A lysine at the very tip of the target chain marked one edge of the binding site, on a short loop where several binder side chains met it. The target was a bacterial TfoX domain-containing protein, and the rest of the site was mostly helical, with hydrophobic side chains flanked by charged ones. The binder was a 91-residue minibinder.

Target sequence: MKTDLSLQPNIGKDTEAKLLEVGILNYAELQTVGTEQAFLRLQTLDPGACIHLLYGLEGAIEGIQSTKLSAEKKQQLREFHRMANK

Starting binder: QSPADAFVNSLLPDDRFPKLKRRLLRFMRQQYRNMRKYAAESPAEAAGGLRFYLLAKEEAKDMVAHAKKKRAERKAAKASGKGPGKKEDDD

Predicted starting complex, target first:
């Protein structure tokens, strides 16, 4: 089945395949699940998932390149990543 | 057996999803260890660690539900989607 996940900013084919594997099938579902929950699902596939994945997912959900995320949002994601990887 | 192992075993008590079970055991063991480390550091960190562990448990449940639904859908499609002569090889 064709999906629109890798048409979004920051999401490449590798991340698209992983999102499909964990039950996030399209962009609308990614937006519903949200950045934090999507990251945790992806972490079951890749325990070393890094902060840049979080930036990529949030940027995709906001419809912008991850480099354009606000400093406040990046700090929130860094704290989430720290908690997930203590 | 640890609480993380007990939880995953309750979700997947048999071997029908062996790859998923291994991934979830690895994931839940790490999240349980993280929660314990946070509990040792401070009351604020303990609250955050517990929130994460509960979130991790919910995501594991969702992933198992998704895997079971997908398997059931494949079985249903296989049973109904081809009619009587469901495989055509020309050998």
């Amino acid at each position: 089945m064709k999906t629109d996940l890798s048409l979004q900013p920051n999401i490449g084919k590798d991340t698209e395949a992983k999102l499909l594997e964990v039950g996030i099938l399209n962009y609308a579902e990614l937006q519903t699940v949200g950045t934090e929950q999507a990251f945790l699902r992806l972490q079951t596939l890749d325990p070393g998932a890094c902060i840049h994945l979080l930036y990529g997912l949030e940027g995709a959900i906001e419809g912008i390149q991850s480099t354009k995320l606000s400093a406040e949002k990046k700090q929130q994601l860094r704290e989430f990543h720290r908690m997930a990887n203590k | 057996q640890s609480p993380a192992d007990a939880f995953v075993n309750s979700l997947l008590p048999d071997d029908r999803f062996p790859k998923l079970k291994r991934r979830l055991l690895r994931f839940m063991r790490q999240q349980y260890r993280n929660m314990r480390k946070y509990a040792a550091e401070s009351p604020a960190e303990a609250a955050g660690g517990l929130r994460f562990y509960l979130l991790a448990k919910e995501e594991a449940k969702d992933m198992v539900a998704h895997a079971k639904k997908k398997r059931a859908e494949r079985k249903a499609a296989k049973a109904s989607g081809k009619g009587p002569g469901k495989k055509e090889d020309d050998d």

Every structure and every effect on binding described here was computed, and none was measured.

The starting binder engaged the target through its second and third helices. Binder F27, F52, L55 and M63 covered a surface that included target V22, L40, T44, F80 and M83. Around them, binder E41 paired with the terminal lysine, K86, binder E45 with target R82, and binder E59 and D62 with target R41. Each mutant was built from, and compared with, the best design at that point, called the parent.

## Mutant 1: position 31

Changing Q to D at position 31, in the second helix, made predicted binding far weaker. The glutamine had only grazed target Q43 and A84, yet with aspartate the binder could not be placed reliably on the target. Such light contacts did not explain the loss, though a charge in a partly enclosed spot may have been costly.

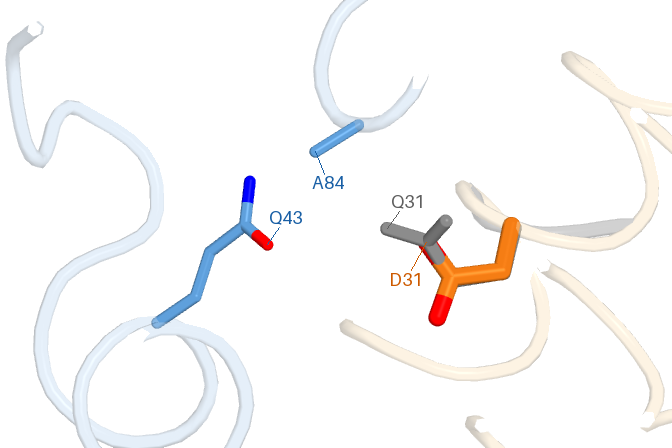
Q to D at position 31, laid onto the parent's pose, with the old side chain in gray, the new one in orange and target Q43 and A84 in blue. Only one of the repeated predictions is pictured each time, with dashes for its possible hydrogen bonds; a bond that most other predictions lack is treated as absent in the text.

## Mutant 2: position 41

With E to K at position 41, further along the same helix, predicted binding fell sharply. The glutamate had formed a salt bridge with target K86, and the mutant had no dependable bound arrangement. Reversing the charge probably turned an attraction into a repulsion between two lysines.

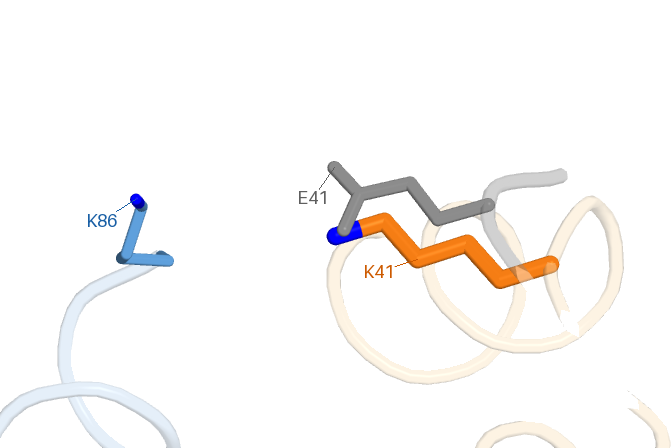
E to K at position 41, shown with target K86.

## Mutant 3: position 45

The edit of E to W at position 45, in the third helix, gave much weaker predicted binding. Binder E45 had paired with target R82, whereas the mutant yielded no trustworthy complex. Tryptophan is both neutral and bulky, so the lost charge, crowding or both could have been responsible.

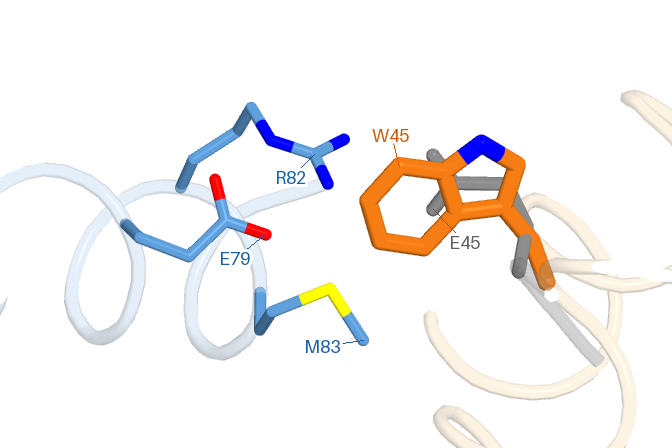
E to W at position 45, overlaid on the parent's pose beside target E79, R82 and M83.

## Mutant 4: position 66

Predicted binding was far weaker after H to K at position 66. The histidine, on the third helix, had rested against G23 in a target loop, and the lysine mutant found no clear placement. Glycine leaves backbone exposed, which may suit a flat ring better than a flexible, positively charged chain.

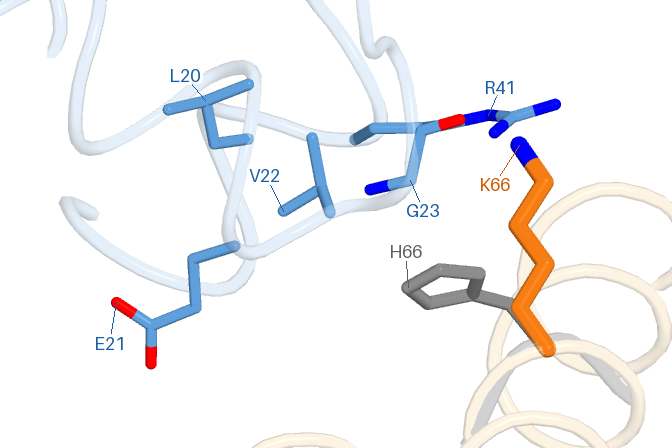
H to K at position 66, set on the parent's pose with target L20, E21, V22, G23 and R41.

## Mutant 5: positions 34 and 45

Together, N to S at position 34 and E to S at position 45 greatly weakened predicted binding. Binder N34, on the second helix, had hydrogen bonded to the backbone of target A84 and touched K86, while binder E45 had paired with target R82. No reliable complex emerged. Serine was plausibly too short for either role, but the effects of the two edits could not be separated.

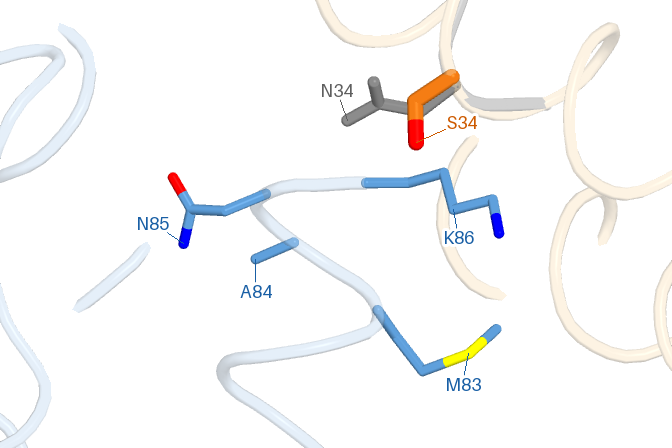
N to S at position 34, laid onto the parent's pose near target M83, A84, N85 and K86.

## Mutant 6: position 34

On its own, N to Q at position 34 also left predicted binding far weaker. Glutamine retained the amide that asparagine had offered to the backbone of target A84, but the binder's placement became uncertain. Since the two residues differ by one methylene group, the result suggested that reach mattered here as well as chemistry.

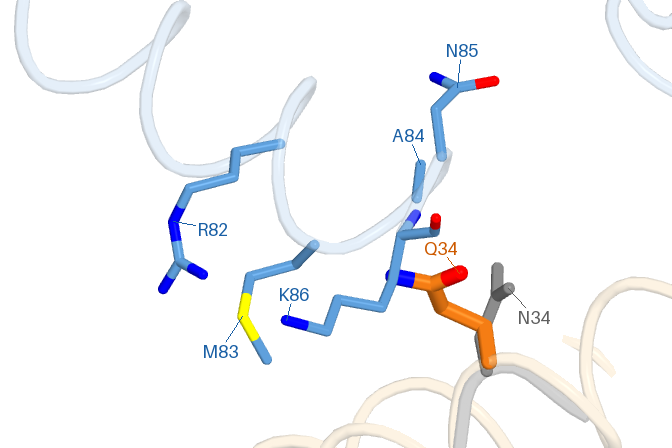
N to Q at position 34, overlaid on the parent's pose with target R82 through K86.

## Mutant 7: positions 26 and 52

This mutant combined R to H at position 26 with F to R at position 52, and its predicted binding was much weaker. On the second helix, binder R26 had hydrogen bonded to the backbone of target T44 and lain against P47. On the third, binder F52 had covered target F80, M83 and A84. The mutant could not be positioned with confidence. A charge on that hydrophobic patch was a likely liability, although the shorter histidine could also have been to blame.

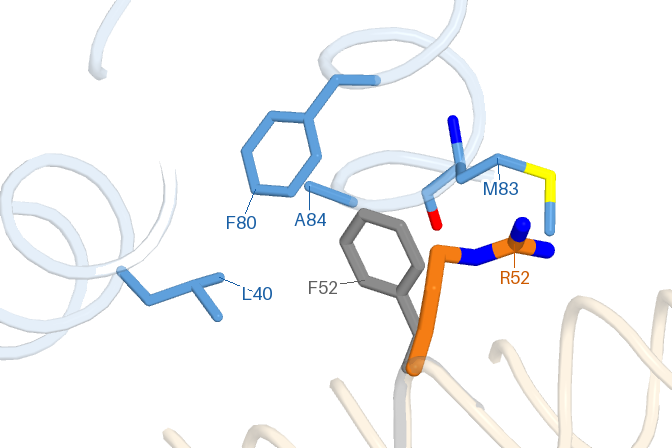
F to R at position 52, set on the parent's pose among target L40, F80, M83 and A84.

## Mutant 8: position 59

A large drop in predicted binding followed E to K at position 59, in the third helix. The glutamate had lain against target Q37, L40 and R41 and formed a salt bridge with that arginine. Lysine gave no well-defined complex, probably because it brought a positive charge up to another.

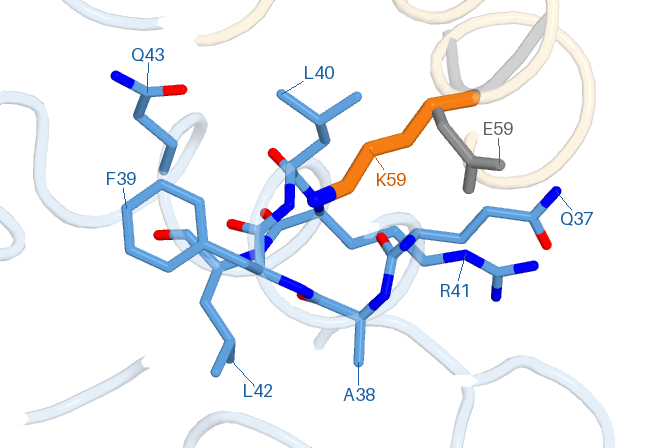
E to K at position 59, laid onto the parent's pose along target Q37 through Q43.

## Mutant 9: position 55

Shortening L to A at position 55 made predicted binding far weaker, and the starting design remained the parent. This third-helix leucine had made hydrophobic contact with target L40, and without it the binder had no settled position. Alanine may have left a gap at the interface or given less support to neighbouring binder side chains.

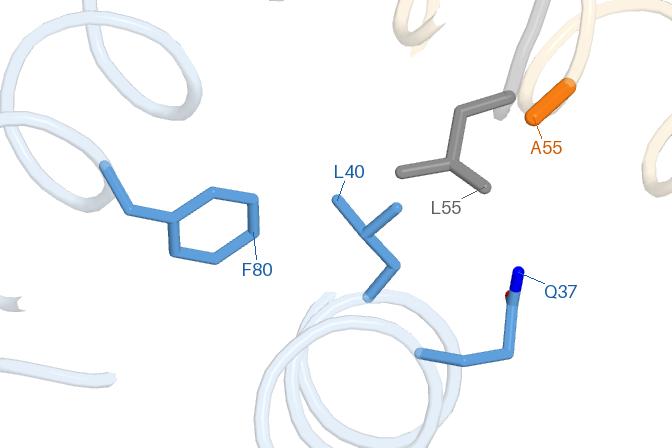
L to A at position 55, shown with target Q37, L40 and F80.

## Mutant 10: position 63

Changing M to I at position 63 made predicted binding far stronger, and this mutant became the parent. From the third helix, isoleucine touched the same target residues as methionine had: V22, R41 and T44. New contacts appeared elsewhere, with binder L24 against target T44, binder L55 against target Q37 and binder D62 against target R41. The shorter, less flexible side chain may have let both helices sit more snugly while keeping the spot hydrophobic.

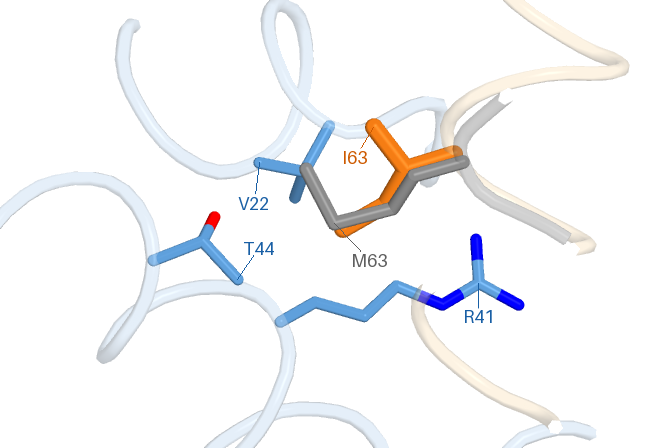
M to I at position 63, surrounded by target V22, R41 and T44.

## Mutant 11: position 59

With E to A at position 59, predicted binding was stronger, and the edit was carried forward. Alanine gave up the salt bridge with target R41 but still touched L40, and its backbone hydrogen bonded to target Q37. Binder L55 traded its packing against target Q37 and L40 for a backbone hydrogen bond to Q37. Binder Q31 gained a hydrogen bond to the backbone of target A84, while binder H66 lost one to that of target L20.

Lysine had fared very differently here, so removing a charge was evidently unlike reversing it. Holding glutamate beside hydrophobic L40 of the target may have cost more than its salt bridge repaid.

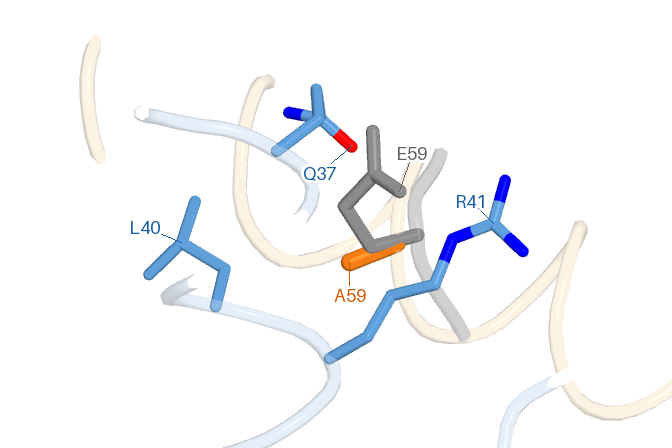
E to A at position 59, facing target Q37, L40 and R41.

## Mutant 12: position 70

The edit of K to R at position 70 left predicted binding about the same, so the parent stood. The lysine, late in the third helix, had made no lasting contact with the target, whereas arginine formed a salt bridge with target E21. Ion pairs at the rim of an interface compete with water, which may be why this one added so little.

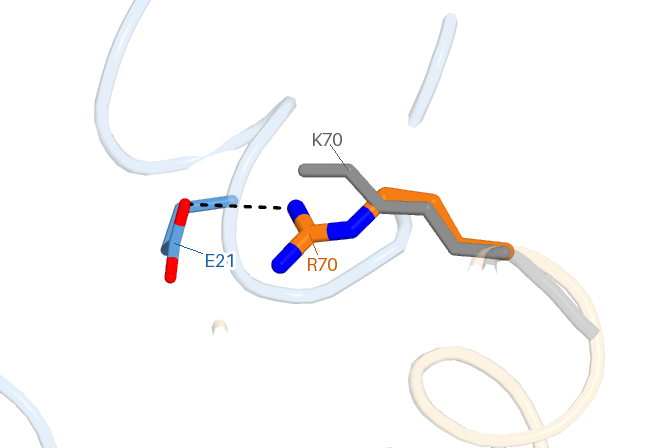
K to R at position 70, shown with target E21.

## Mutant 13: position 58

Predicted binding was essentially unchanged by E to T at position 58, and the edit was not kept. Both side chains lay against target Q37 from the third helix, suggesting that this contact needed no negative charge. Binder Q31 lost its hydrogen bond to the backbone of target A84 without evident cost.

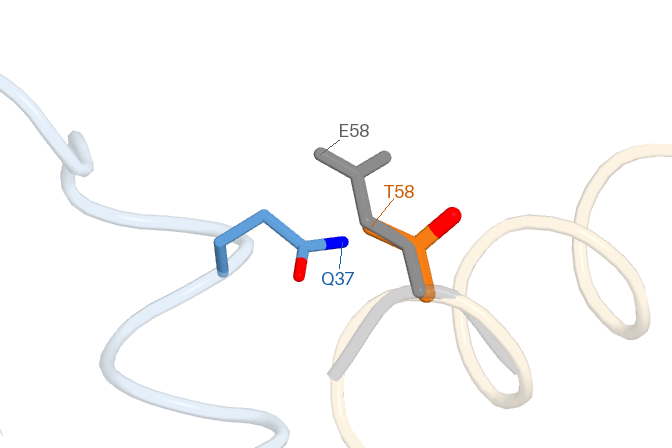
E to T at position 58, beside target Q37.

## Mutant 14: position 58

Changing E to L at position 58 likewise made no clear difference to predicted binding, and the parent was retained. Leucine touched target Q37 as glutamate had. With acidic, small polar and hydrophobic residues all faring alike, the position appeared permissive.

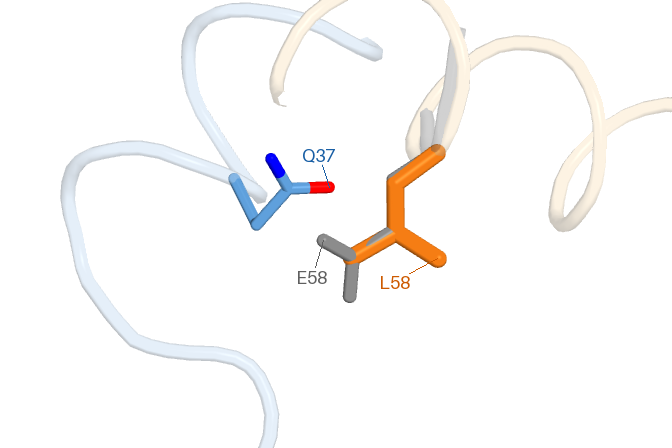
E to L at position 58, next to target Q37.

## Mutant 15: positions 52 and 70

Combining F to V at position 52 with K to R at position 70 gave stronger predicted binding, and both edits passed into the new parent. Valine kept phenylalanine's contacts with target F80, M83 and A84 but no longer reached L40. Binder R70 only brushed target E21.

The second helix also changed its hold. Binder N34, K37 and Y38 stopped leaning on target K86, and binder Q30 took over that contact. Binder Q31 gained a hydrogen bond to target Q43, and binder N34 gained one to the backbone of target M83. Because the arginine alone had made no difference in the same parent, valine was the likelier cause, perhaps by leaving room for these bonds, although a joint effect remained possible.

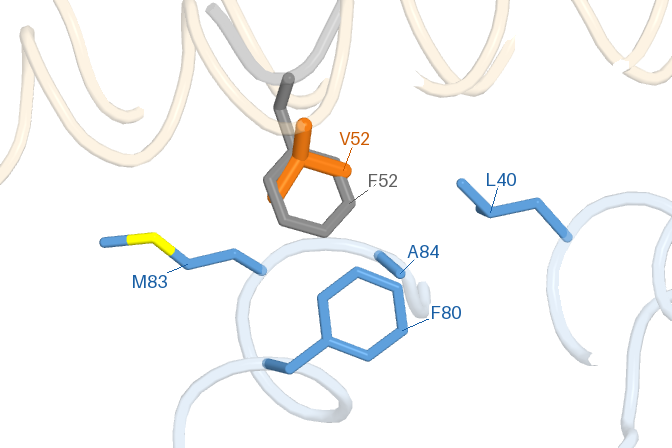
F to V at position 52, with target L40, F80, M83 and A84.

## Mutant 16: position 59

After A to I at position 59, predicted binding stayed about level, and alanine was kept. Isoleucine still touched target L40 and R41, but at target Q37 packing replaced the backbone hydrogen bonds from binder positions 55 and 59. Binder Q31 lost its bond to target Q43, and binder D62 its packing against target R41. The gains and losses seemed to cancel, suggesting that neutrality mattered more than small size at position 59.

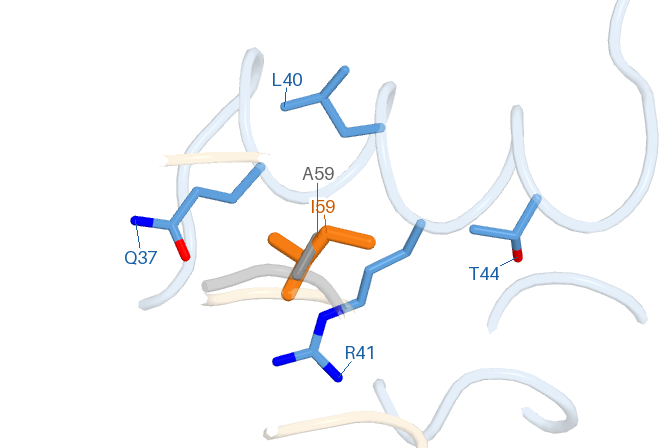
A to I at position 59, among target Q37, L40, R41 and T44.

## Mutant 17: position 52

Enlarging V to W at position 52 weakened predicted binding, so valine stayed. Tryptophan reached target L40 as well as F80, M83 and A84, much as phenylalanine had. Binder N34, K37 and Y38 returned to target K86 in place of binder Q30, and binder Q31 lost its hydrogen bonds to target Q43 and the A84 backbone. This supported the inference that a large ring here, despite touching more of the target, interfered with the polar contacts of the neighbouring helix.

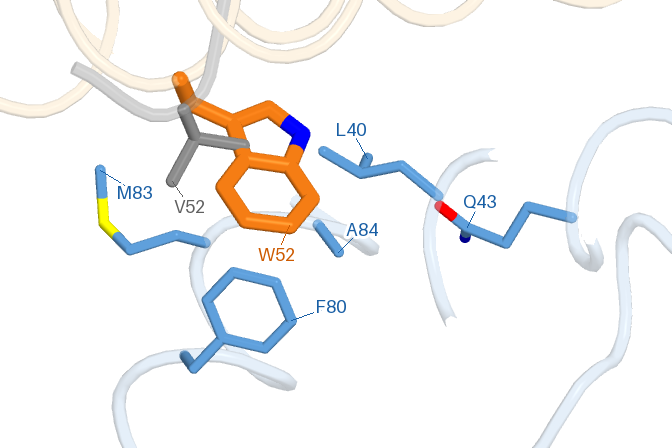
V to W at position 52, shown with target L40, Q43, F80, M83 and A84.

## Mutant 18: positions 38 and 62

Pairing Y to A at position 38 with D to A at position 62 left predicted binding much as it was, and neither edit was kept. The second-helix tyrosine had hydrogen bonded to the backbone and side chain of target R82 and rested on M83, while its replacement touched target K86. The third-helix aspartate had packed against target R41 and formed a salt bridge with it, but alanine hardly reached that arginine.

Nearby, binder N34 lost its bonds to the backbone of target M83 and N85. Binder N34 and K37 replaced Q30 against target K86, and K37 also bonded to its backbone. These new contacts may have offset the losses, but neither edit was tested alone.

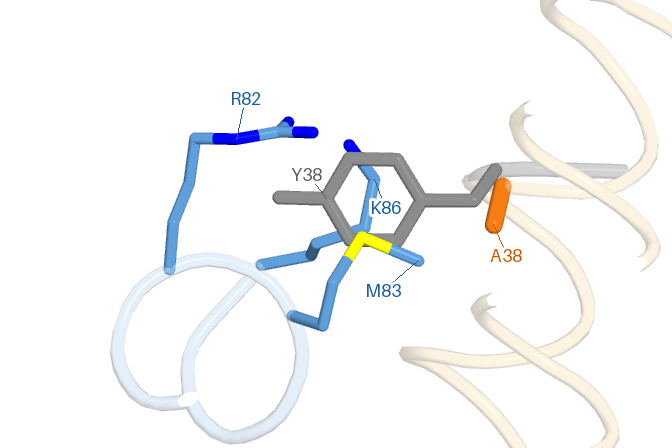
Y to A at position 38, near target R82, M83 and K86.

## The best design and what the target wanted

The best design overall was mutant 15, with far stronger predicted binding than the start and a confidently modelled interface. It carried F to V at position 52, E to A at position 59, M to I at position 63 and K to R at position 70.

Final binder: QSPADAFVNSLLPDDRFPKLKRRLLRFMRQQYRNMRKYAAESPAEAAGGLRVYLLAKEAAKDIVAHAKKRRAERKAAKASGKGPGKKEDDD

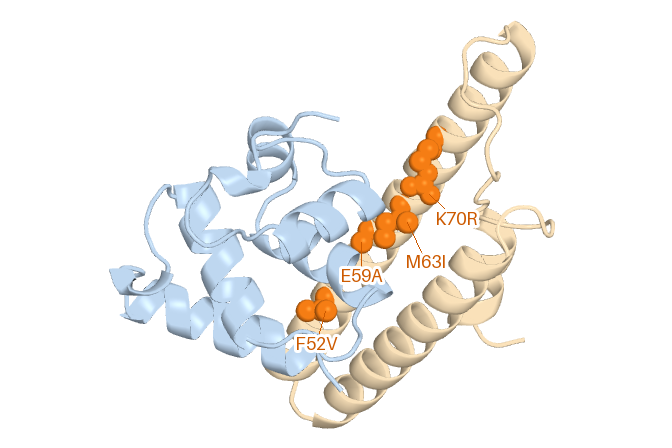
The whole final complex, with the target in pale blue, the binder in pale orange and the side chains that differ from the start as orange spheres.

On the binder's third helix, the predictions favored an aliphatic face: valine at 52 against target F80, M83 and A84, leucine at 55 near target Q37, alanine or isoleucine at 59 against target L40 and R41, and isoleucine at 63 against target V22, R41 and T44. Beyond these, they preferred histidine to lysine at 66, beside target G23.

On the second helix, they favored glutamine at 31 for target Q43 and A84, and asparagine at 34 for the target backbone from M83 to N85. Binder R26 and F27 remained in contact around target T44, though neither was edited alone. Glutamates at binder positions 41 and 45, near the target's basic end, fared better than their replacements, even though only E45 retained a salt bridge in the final model. Positions 58 and 70 were tolerant, as were 38 and 62 when trimmed together.

The predictions argued against lysine at binder positions 41, 59 or 66, aspartate at 31, a longer amide at 34, tryptophan at 45, alanine at 55 and a large aromatic ring at 52. Overall, they favored well-fitting hydrophobic side chains and amides of suitable reach over extra bulk or additional salt bridges.